Scientist: The target is a bacterial DUF2190 family protein, with this sequence: MTNLAITAADVRIVAIWEMMPDGPVNETVAAGVPVREDATTGKYTPGNGSDTTENQIRGIAVNSAVAGETITPMKKGVLDIGDALSSYSYGVPIYLSDTDGTLANTAGSQSVIVGRVIAAWGNTTADKLLLVDL

The starting binder is a nanobody, with this sequence: EVQLVESGGGLVQPGGSLRLSCTTSTSLSSLILVGWYRQAPGKQRELVASILRDGGTFYADSMKGRFTISRDNARNTVFLEMNNLTTEDTAVYYCNAVKKPKPREYEPYWGQGTQVTVSS

This is the structural model for those sequences.
């Protein structure tokens, strides 16, 4: 399992198909982080593939926020996540990592597919995008 | 700048079929994706289907099996075939395309929309 190296400032929306409701974060969430709804507070919090509680991903954060602020997670759509996909072939699935708040190139302990690598205009390695389908 | 022209909307009886067309002013191969959205009165605009540059397709869950998106690169046209229509499919249908004019920049373009009305 290799985690994607996503820099929050590199995250760009390419297409919006479905967004989760705007809502507060339970803790700091960076753009590019897969989030779940915390069972105690109902707020968004980073998730991971380590178990069936952590793996209930609702979307990918497209903005960064600290406690007291809100995010609008992307459930379905297309994101540019900078160079994080440069090593991966078009069409390969992208998974939820066992590392908290992280995506990976292979399945974690709980196999959760977040989406796949798709081509952009020009179809160069710099144009690899994340299709999000949660 | 990309211009999108929708056609093929109209009045149809429940159970009927329509084929929508979206003609683009630029080559389809210069676009990241082209898609169809719809908006019924009082509702939010929602995805219907999208087709990627590589020919891959994506459908909203409620449209699977009834709607088919396709393209004709020679005519710069994307089609939406809608079958077994119901009154709940009544909406304005919009063509959308996304272009990447510069690294890390994405520009969406929208057509004017075409009305689809399903009623007996």
């Amino acid at each position: 399992m290799t985690n994607l190296a996503i820099t929050a400032a590199d995250v760009r929306i390419v297409a919006i198909w479905e967004m989760m409701p705007d809502g507060p974060v339970n803790e700091t969430v960076a753009a590019g982080v897969p989030v779940r709804e915390d069972a105690t507070t109902g707020k968004y919090t980073p998730g991971n593939g380590s178990d069936t509680t952590e793996n209930q991903i609702r979307g990918i954060a497209v903005n960064s926020a600290v406690a007291g602020e809100t995010i609008t997670p992307m459930k379905k759509g297309v994101l540019d996540i900078g160079d994080a996909l440069s090593s991966y072939s078009y069409g390969v699935p992208i998974y939820l990592s066992d590392t908290d708040g992280t995506l990976a190139n292979t399945a974690g302990s709980q196999s959760v597919i977040v989406g796949r690598v798709i081509a952009a205009w020009g179809n160069t390695t710099a144009d690899k995008l994340l299709l999000v389908d949660l | 700048e990309v211009q999108l022209v929708e056609s093929g909307g109209g009045l149809v009886q429940p159970g009927g079929s329509l084929r929508l067309s979206c003609t683009t002013s630029t080559s389809l191969s210069s676009l990241i994706l082209v898609g169809w959205y719809r908006q019924a009165p009082g509702k939010q605009r929602e995805l219907v289907a999208s087709i990627l540059r590589d020919g891959g397709t994506f459908y909203a869950d409620s449209m699977k099996g009834r709607f088919t998106i396709s393209r004709d690169n020679a005519r710069n046209t994307v089609f939406l075939e809608m079958n077994n229509l119901t009154t709940e499919d009544t909406a304005v249908y919009y063509c959308n395309a996304v272009k990447k004019p510069k690294p890390r920049e994405y520009e969406p373009y929208w057509g004017q929309g075409t009305q689809v009305t399903v009623s007996s």

How does it sit on the target?

Colleague: All structures here, and all judgments of whether a change helps, harms or preserves binding, are computed rather than measured. Numbering is sequential along each chain, with no antibody scheme.

In the binder's CDR1, S30, I32 and L33 rest against target W121, A120 and A15, respectively. Framework L47 joins CDR2 residues S50 and F58 around target W17, while binder L52 meets target I118 and framework Y37 hydrogen-bonds to the backbone of target I16. In CDR3, K100 pairs with target D127, and R104 and Y106 both engage target D80.

Scientist: Is changing the binder's S to L at position 30, K to F at 100 and Y to R at 106 a gain or a loss for binding?

Colleague: A large predicted loss. The variant has no reliable placement on the target. It alters the residues meeting target W121, D127 and D80 all at once, so this result alone cannot assign blame.

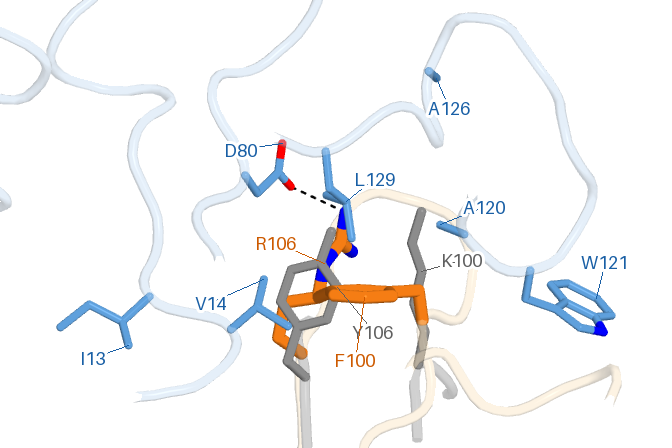
Binder Y to R at 106 and K to F at 100 near target V14, D80 and A120, with old side chains gray, new ones orange and target residues blue. These views use one predicted model apiece and draw its polar contacts as dashes; some don't hold up in repeat predictions, and the text doesn't count them.

Scientist: What does Y to R at position 106 alone do to affinity?

Colleague: It sharply reduces predicted affinity. The parent's tyrosine lies against target R12, V14 and D80 and hydrogen-bonds to D80. With arginine, no convincing complex emerges. Losing the ring and placing a positive charge beside target R12 may outweigh any attraction to D80.

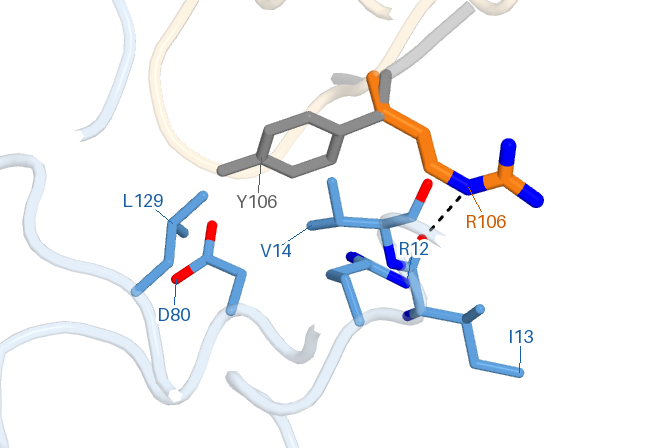
Binder Y to R at 106, with target R12, V14 and D80.

Scientist: Do S to N at position 29, L to R at 33 and L to P at 52 tighten or loosen the modelled complex?

Colleague: They loosen it greatly, leaving its arrangement uncertain. The parent's two leucines contact target A15 and I118. A charge at one nonpolar contact or a backbone-restricting proline at the other could be disruptive, but their effects are not separated.

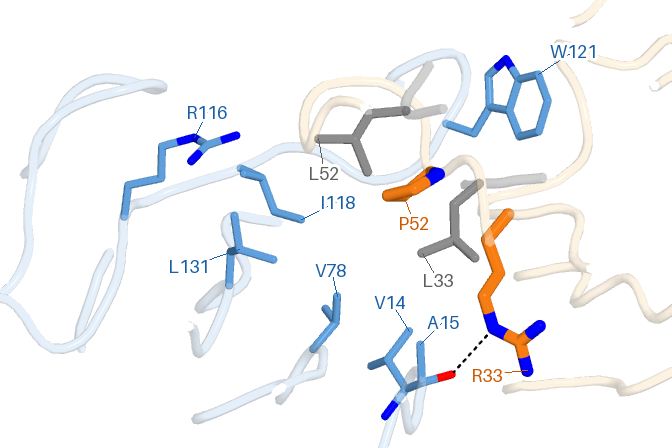
Binder L to R at 33 and L to P at 52, with target A15, V78 and I118.

Scientist: Is Y to W at position 106 a gain or a loss?

Colleague: A predicted loss, with no dependable binding geometry. Tryptophan is aromatic but bulkier, and it lacks tyrosine's hydroxyl, so it may fit poorly between target V14 and D80.

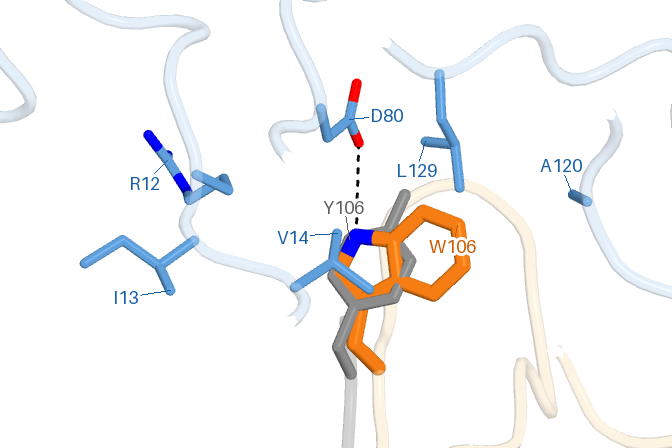
Binder Y to W at 106, with target R12, V14 and D80.

Scientist: What does R to A at position 53, in CDR2, do to affinity?

Colleague: It raises predicted affinity. The arginine only grazes the target loop from A120 to N123, whereas alanine sits against W121 in that loop. A small nonpolar group probably suits the ring better than a long, charged one. This variant becomes the parent.

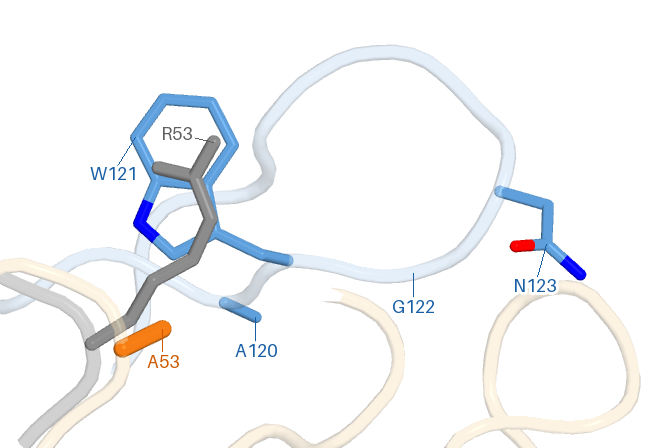
Binder R to A at 53, with target A120, W121, G122 and N123.

Scientist: Do T to S at position 57, F to G at 58 and K to R at 100 tighten or loosen the complex?

Colleague: They loosen the modelled complex severely, and it has no settled arrangement. Binder T57 has no steady contact, and arginine keeps the charge that pairs with target D127. That makes removing the ring against target W17, K76 and D133 the leading suspect, though it is not isolated.

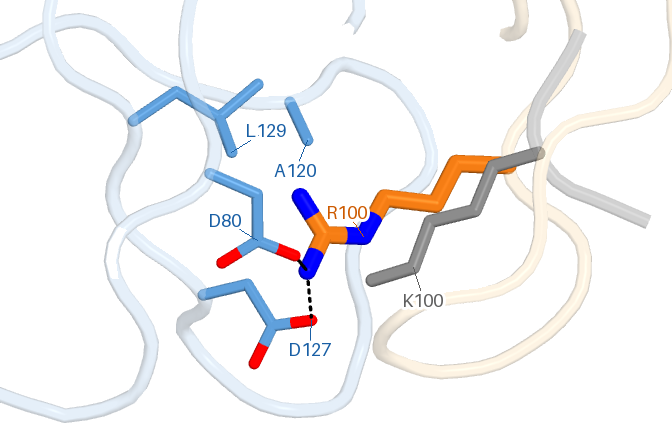
Binder K to R at 100, with target D80, A120 and D127.

Scientist: Are K to V at position 100, P to I at 101 and K to R at 102 a gain or a loss?

Colleague: A predicted gain, and these CDR3 changes join the parent. Binder V100 gives up the salt bridge to target D127 and nestles against target A120 and N123. Binder position 101 still makes no steady contact, while R102 now brushes target N123.

The nanobody also shifts. Its I32 and Y106 reach target L129, and its S50 hydrogen-bonds to target W17, while its Y37 loses the bond to target I16 and its F58 leaves target D133. Better packing may explain the gain, but no single change can take the credit.

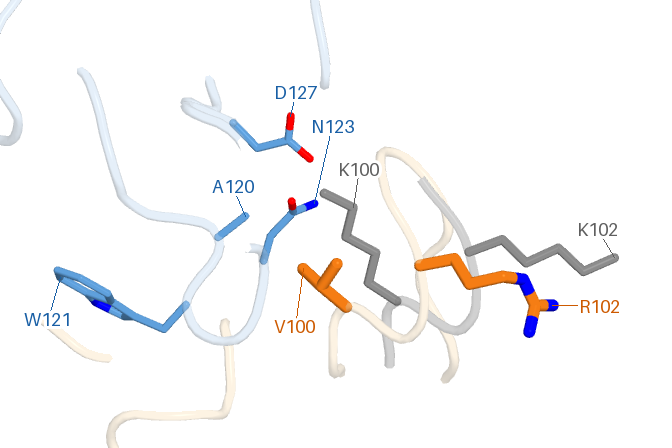
Binder K to V at 100 and K to R at 102, with target A120, N123 and D127.

Scientist: What do I to T at position 32, G to P at 56 and P to R at 103 do to affinity?

Colleague: They greatly reduce predicted affinity. The parent's I32 rests on target A120 and L129, but threonine only skims that patch. Binder position 56 stays marginal. Binder R103 gains salt bridges to target D83 and D127, yet binder S50 loses its hydrogen bond, L52 its contact with target L131, and D54 its salt bridge to target R116. The new charge pairs apparently cannot compensate.

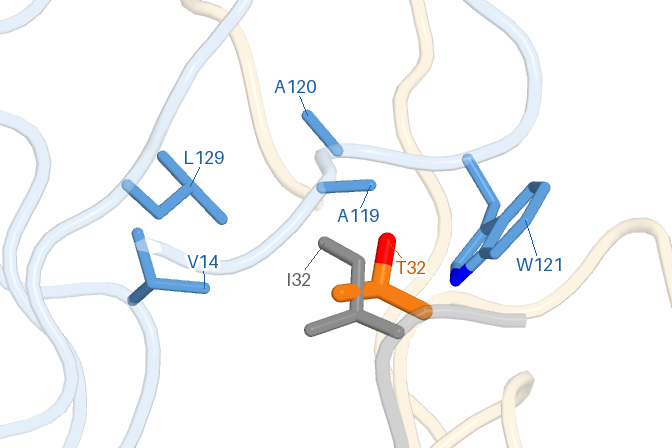
Binder I to T at 32, with target A119, A120, W121 and L129.

Scientist: Does L to A at position 33 tighten or loosen the modelled complex?

Colleague: It loosens it. This CDR1 leucine lightly touches target A15, W17 and V78. Alanine keeps only faint contact with W17, and binder S50 loses its hydrogen bond to that residue. The leucine's bulk may support neighbouring contacts.

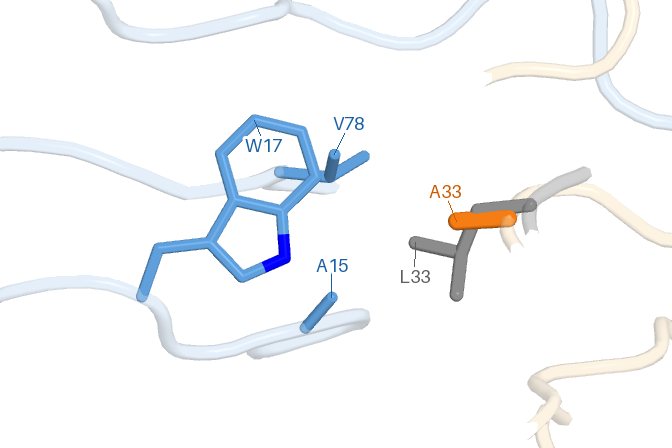
Binder L to A at 33, with target A15, W17 and V78.

Scientist: Is S to D at position 29 a gain or a loss?

Colleague: Neither; the prediction is about the same, and the parent stays. Both side chains only graze target W121, so the added charge probably remains in solvent.

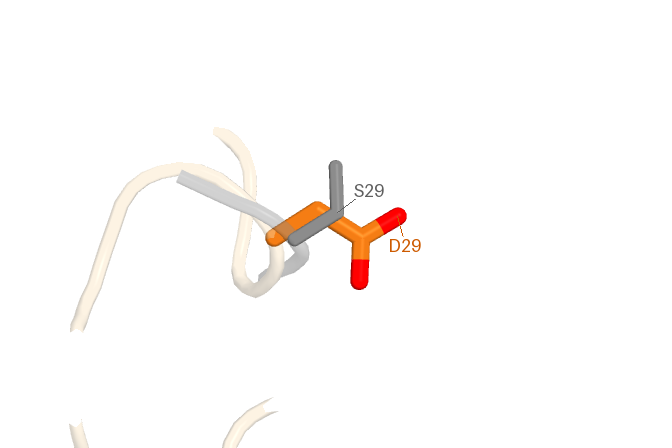
Binder S to D at 29, with no target residue near enough to draw.

Scientist: What does F to L at position 58 do to affinity?

Colleague: It reduces predicted affinity. Leucine still meets target W17 but trades target K76 for D133. A broad, flat ring probably covers the tryptophan and the lysine's hydrocarbon stem better than a branched side chain does.

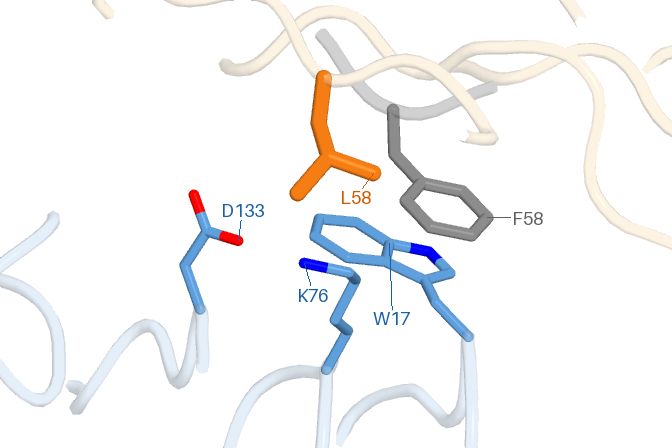
Binder F to L at 58, with target W17, K76 and D133.

Scientist: Do S to N at position 50, V to I at 100 and Y to S at 106 tighten or loosen the modelled complex?

Colleague: They loosen it greatly. Binder N50 touches target W17 without the hydrogen bond, and binder I100 keeps target A120 but not N123. Binder S106 hardly reaches target V14 and loses D80 and L129, while binder L52 leaves target I118. Several contacts erode together, so the cause may be shared.

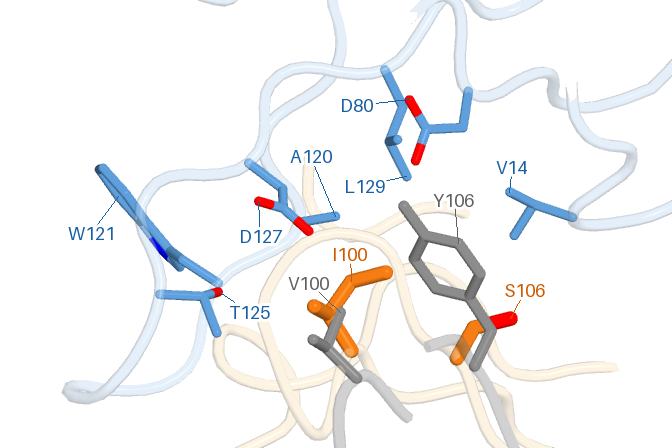
Binder V to I at 100 and Y to S at 106, with target V14, D80, A120 and L129.

Scientist: Are S to Q at position 50, G to T at 56 and Y to H at 106 a gain or a loss?

Colleague: A large predicted loss. Binder Q50 and H106 keep the hydrogen bonds to target W17 and D80, and binder T56 adds one to target R116. But the nanobody shifts: although its I32 gains target V14, its residues 47 and 50 lose packing against target W17, its L52 leaves target I118 and L131, and the histidine misses target L129. Hydrogen bonds seem a poor substitute for that nonpolar fit.

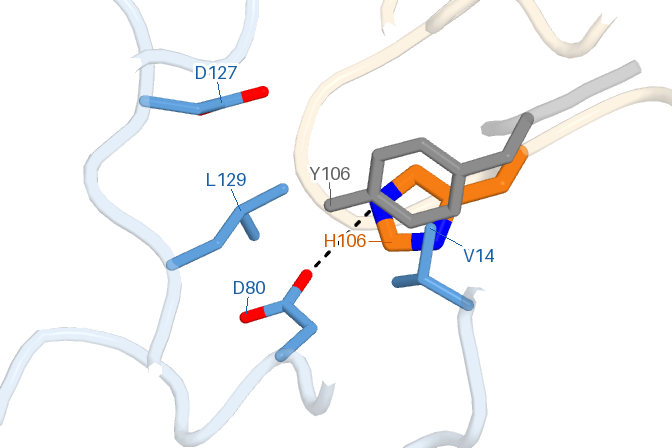
Binder Y to H at 106, with target V14, D80 and L129.

Scientist: What does L to I at position 52 do to affinity?

Colleague: It reduces predicted affinity. Leucine spans target W17, I118 and L131, whereas isoleucine retains only W17. The two are equal in size, so branching nearer the backbone probably costs the reach needed across these strands.

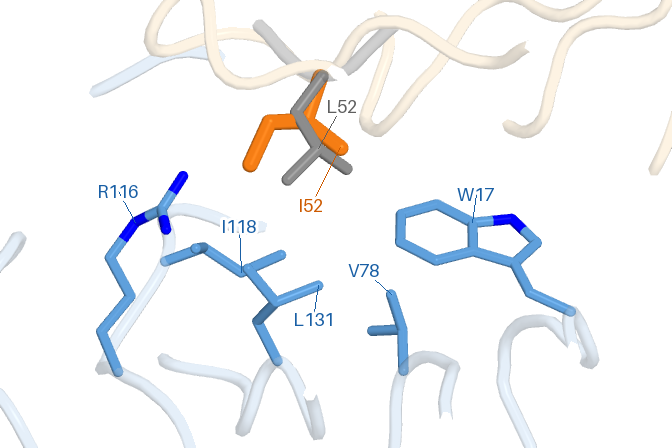
Binder L to I at 52, with target W17, I118 and L131.

Scientist: Does S to Y at position 30 tighten or loosen the complex?

Colleague: Neither; modelled binding is essentially unchanged, and the parent is kept. Serine only brushes target W121 in this parent. Tyrosine also skims target A120 and T124, apparently without burying its ring.

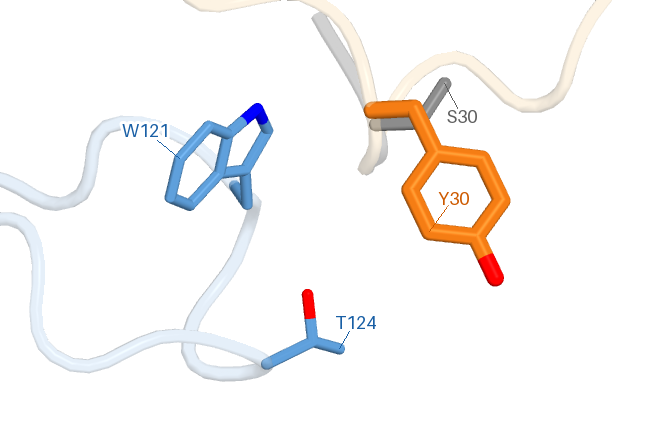
Binder S to Y at 30, with target W121 and T124.

Scientist: Are L to I at position 52, V to S at 98 and Y to L at 106 a gain or a loss?

Colleague: A large predicted loss, with no trustworthy placement. The change at 52 is unfavorable alone, and leucine at 106 cannot supply the side-chain hydrogen bond to target D80. The parent's V98 only grazes target V14, and its share is unclear.

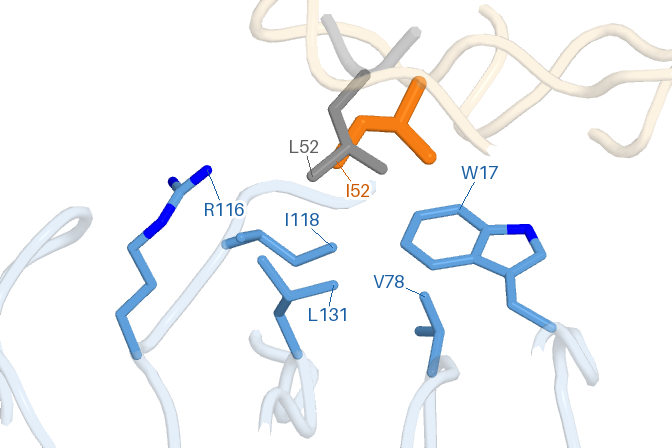
Binder L to I at 52, with target W17, V78, I118 and L131.

Scientist: What do S to T at position 29, I to D at 32 and P to K at 103 do to affinity?

Colleague: They sharply reduce predicted affinity. Binder T29 stays peripheral, binder D32 trades target A120 and L129 for W121, and binder K103 pairs with target D127. The nanobody shifts, bringing its V98 and V100 against target W121, but it loses the hydrogen bond to target W17, packing against L131 and the salt bridge to R116. A charge facing a nonpolar patch may drive this, though it is not tested alone.

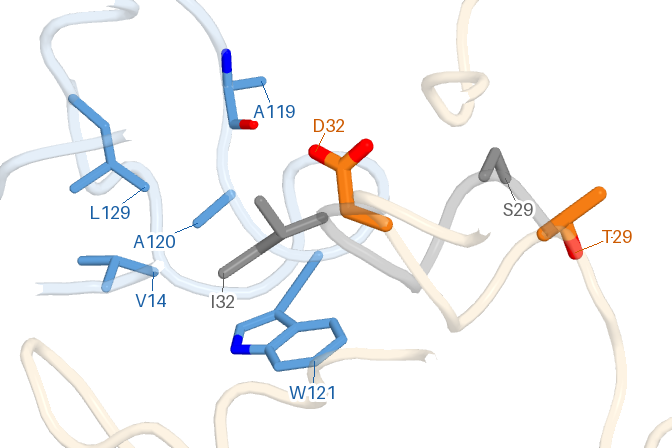
Binder I to D at 32 and S to T at 29, with target A120, W121 and L129.

Scientist: Which design comes out best overall?

Colleague: The one carrying R to A at position 53, K to V at 100, P to I at 101 and K to R at 102. It is predicted to bind far better than the start, with a confidently modelled interface. Its sequence is: EVQLVESGGGLVQPGGSLRLSCTTSTSLSSLILVGWYRQAPGKQRELVASILADGGTFYADSMKGRFTISRDNARNTVFLEMNNLTTEDTAVYYCNAVKVIRPREYEPYWGQGTQVTVSS

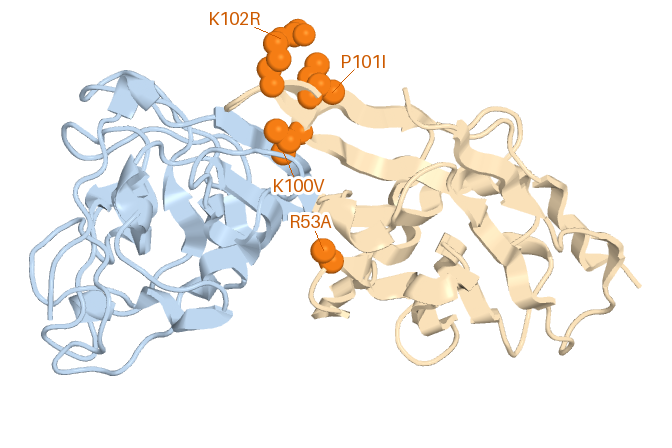
The final complex, with the target pale blue, the binder pale orange and side chains that differ from the start as orange spheres.

Scientist: What does this target want from a binder?

Colleague: The predictions favor closely fitted nonpolar contacts supported by a few polar ones. Around target W17, they favor the binder's leucine at 47, small hydrogen-bonding serine at 50 and aromatic ring at 58, with leucine at 33 nearby. Binder leucine at 52 extends that patch to target I118 and L131. Branched nonpolar residues at binder 32 and 100 suit the surface around target A120, and alanine is preferred to arginine at binder 53.

Tyrosine at binder 106 outperforms every replacement tried, combining a ring against target V14 and L129 with a hydrogen bond to D80. Binder R104 pairs with target D10 and D80, and binder D54 with target R116, although neither position is varied. Binder 29 and 30 tolerate the single changes tried.

The predictions argue against shrinking or reshaping the binder's side chains at 33, 52 and 58, or replacing its Y106. More tentatively, since the evidence comes from combined changes, they disfavor polar residues at binder 32 and new salt bridges or hydrogen bonds that come at the expense of packing.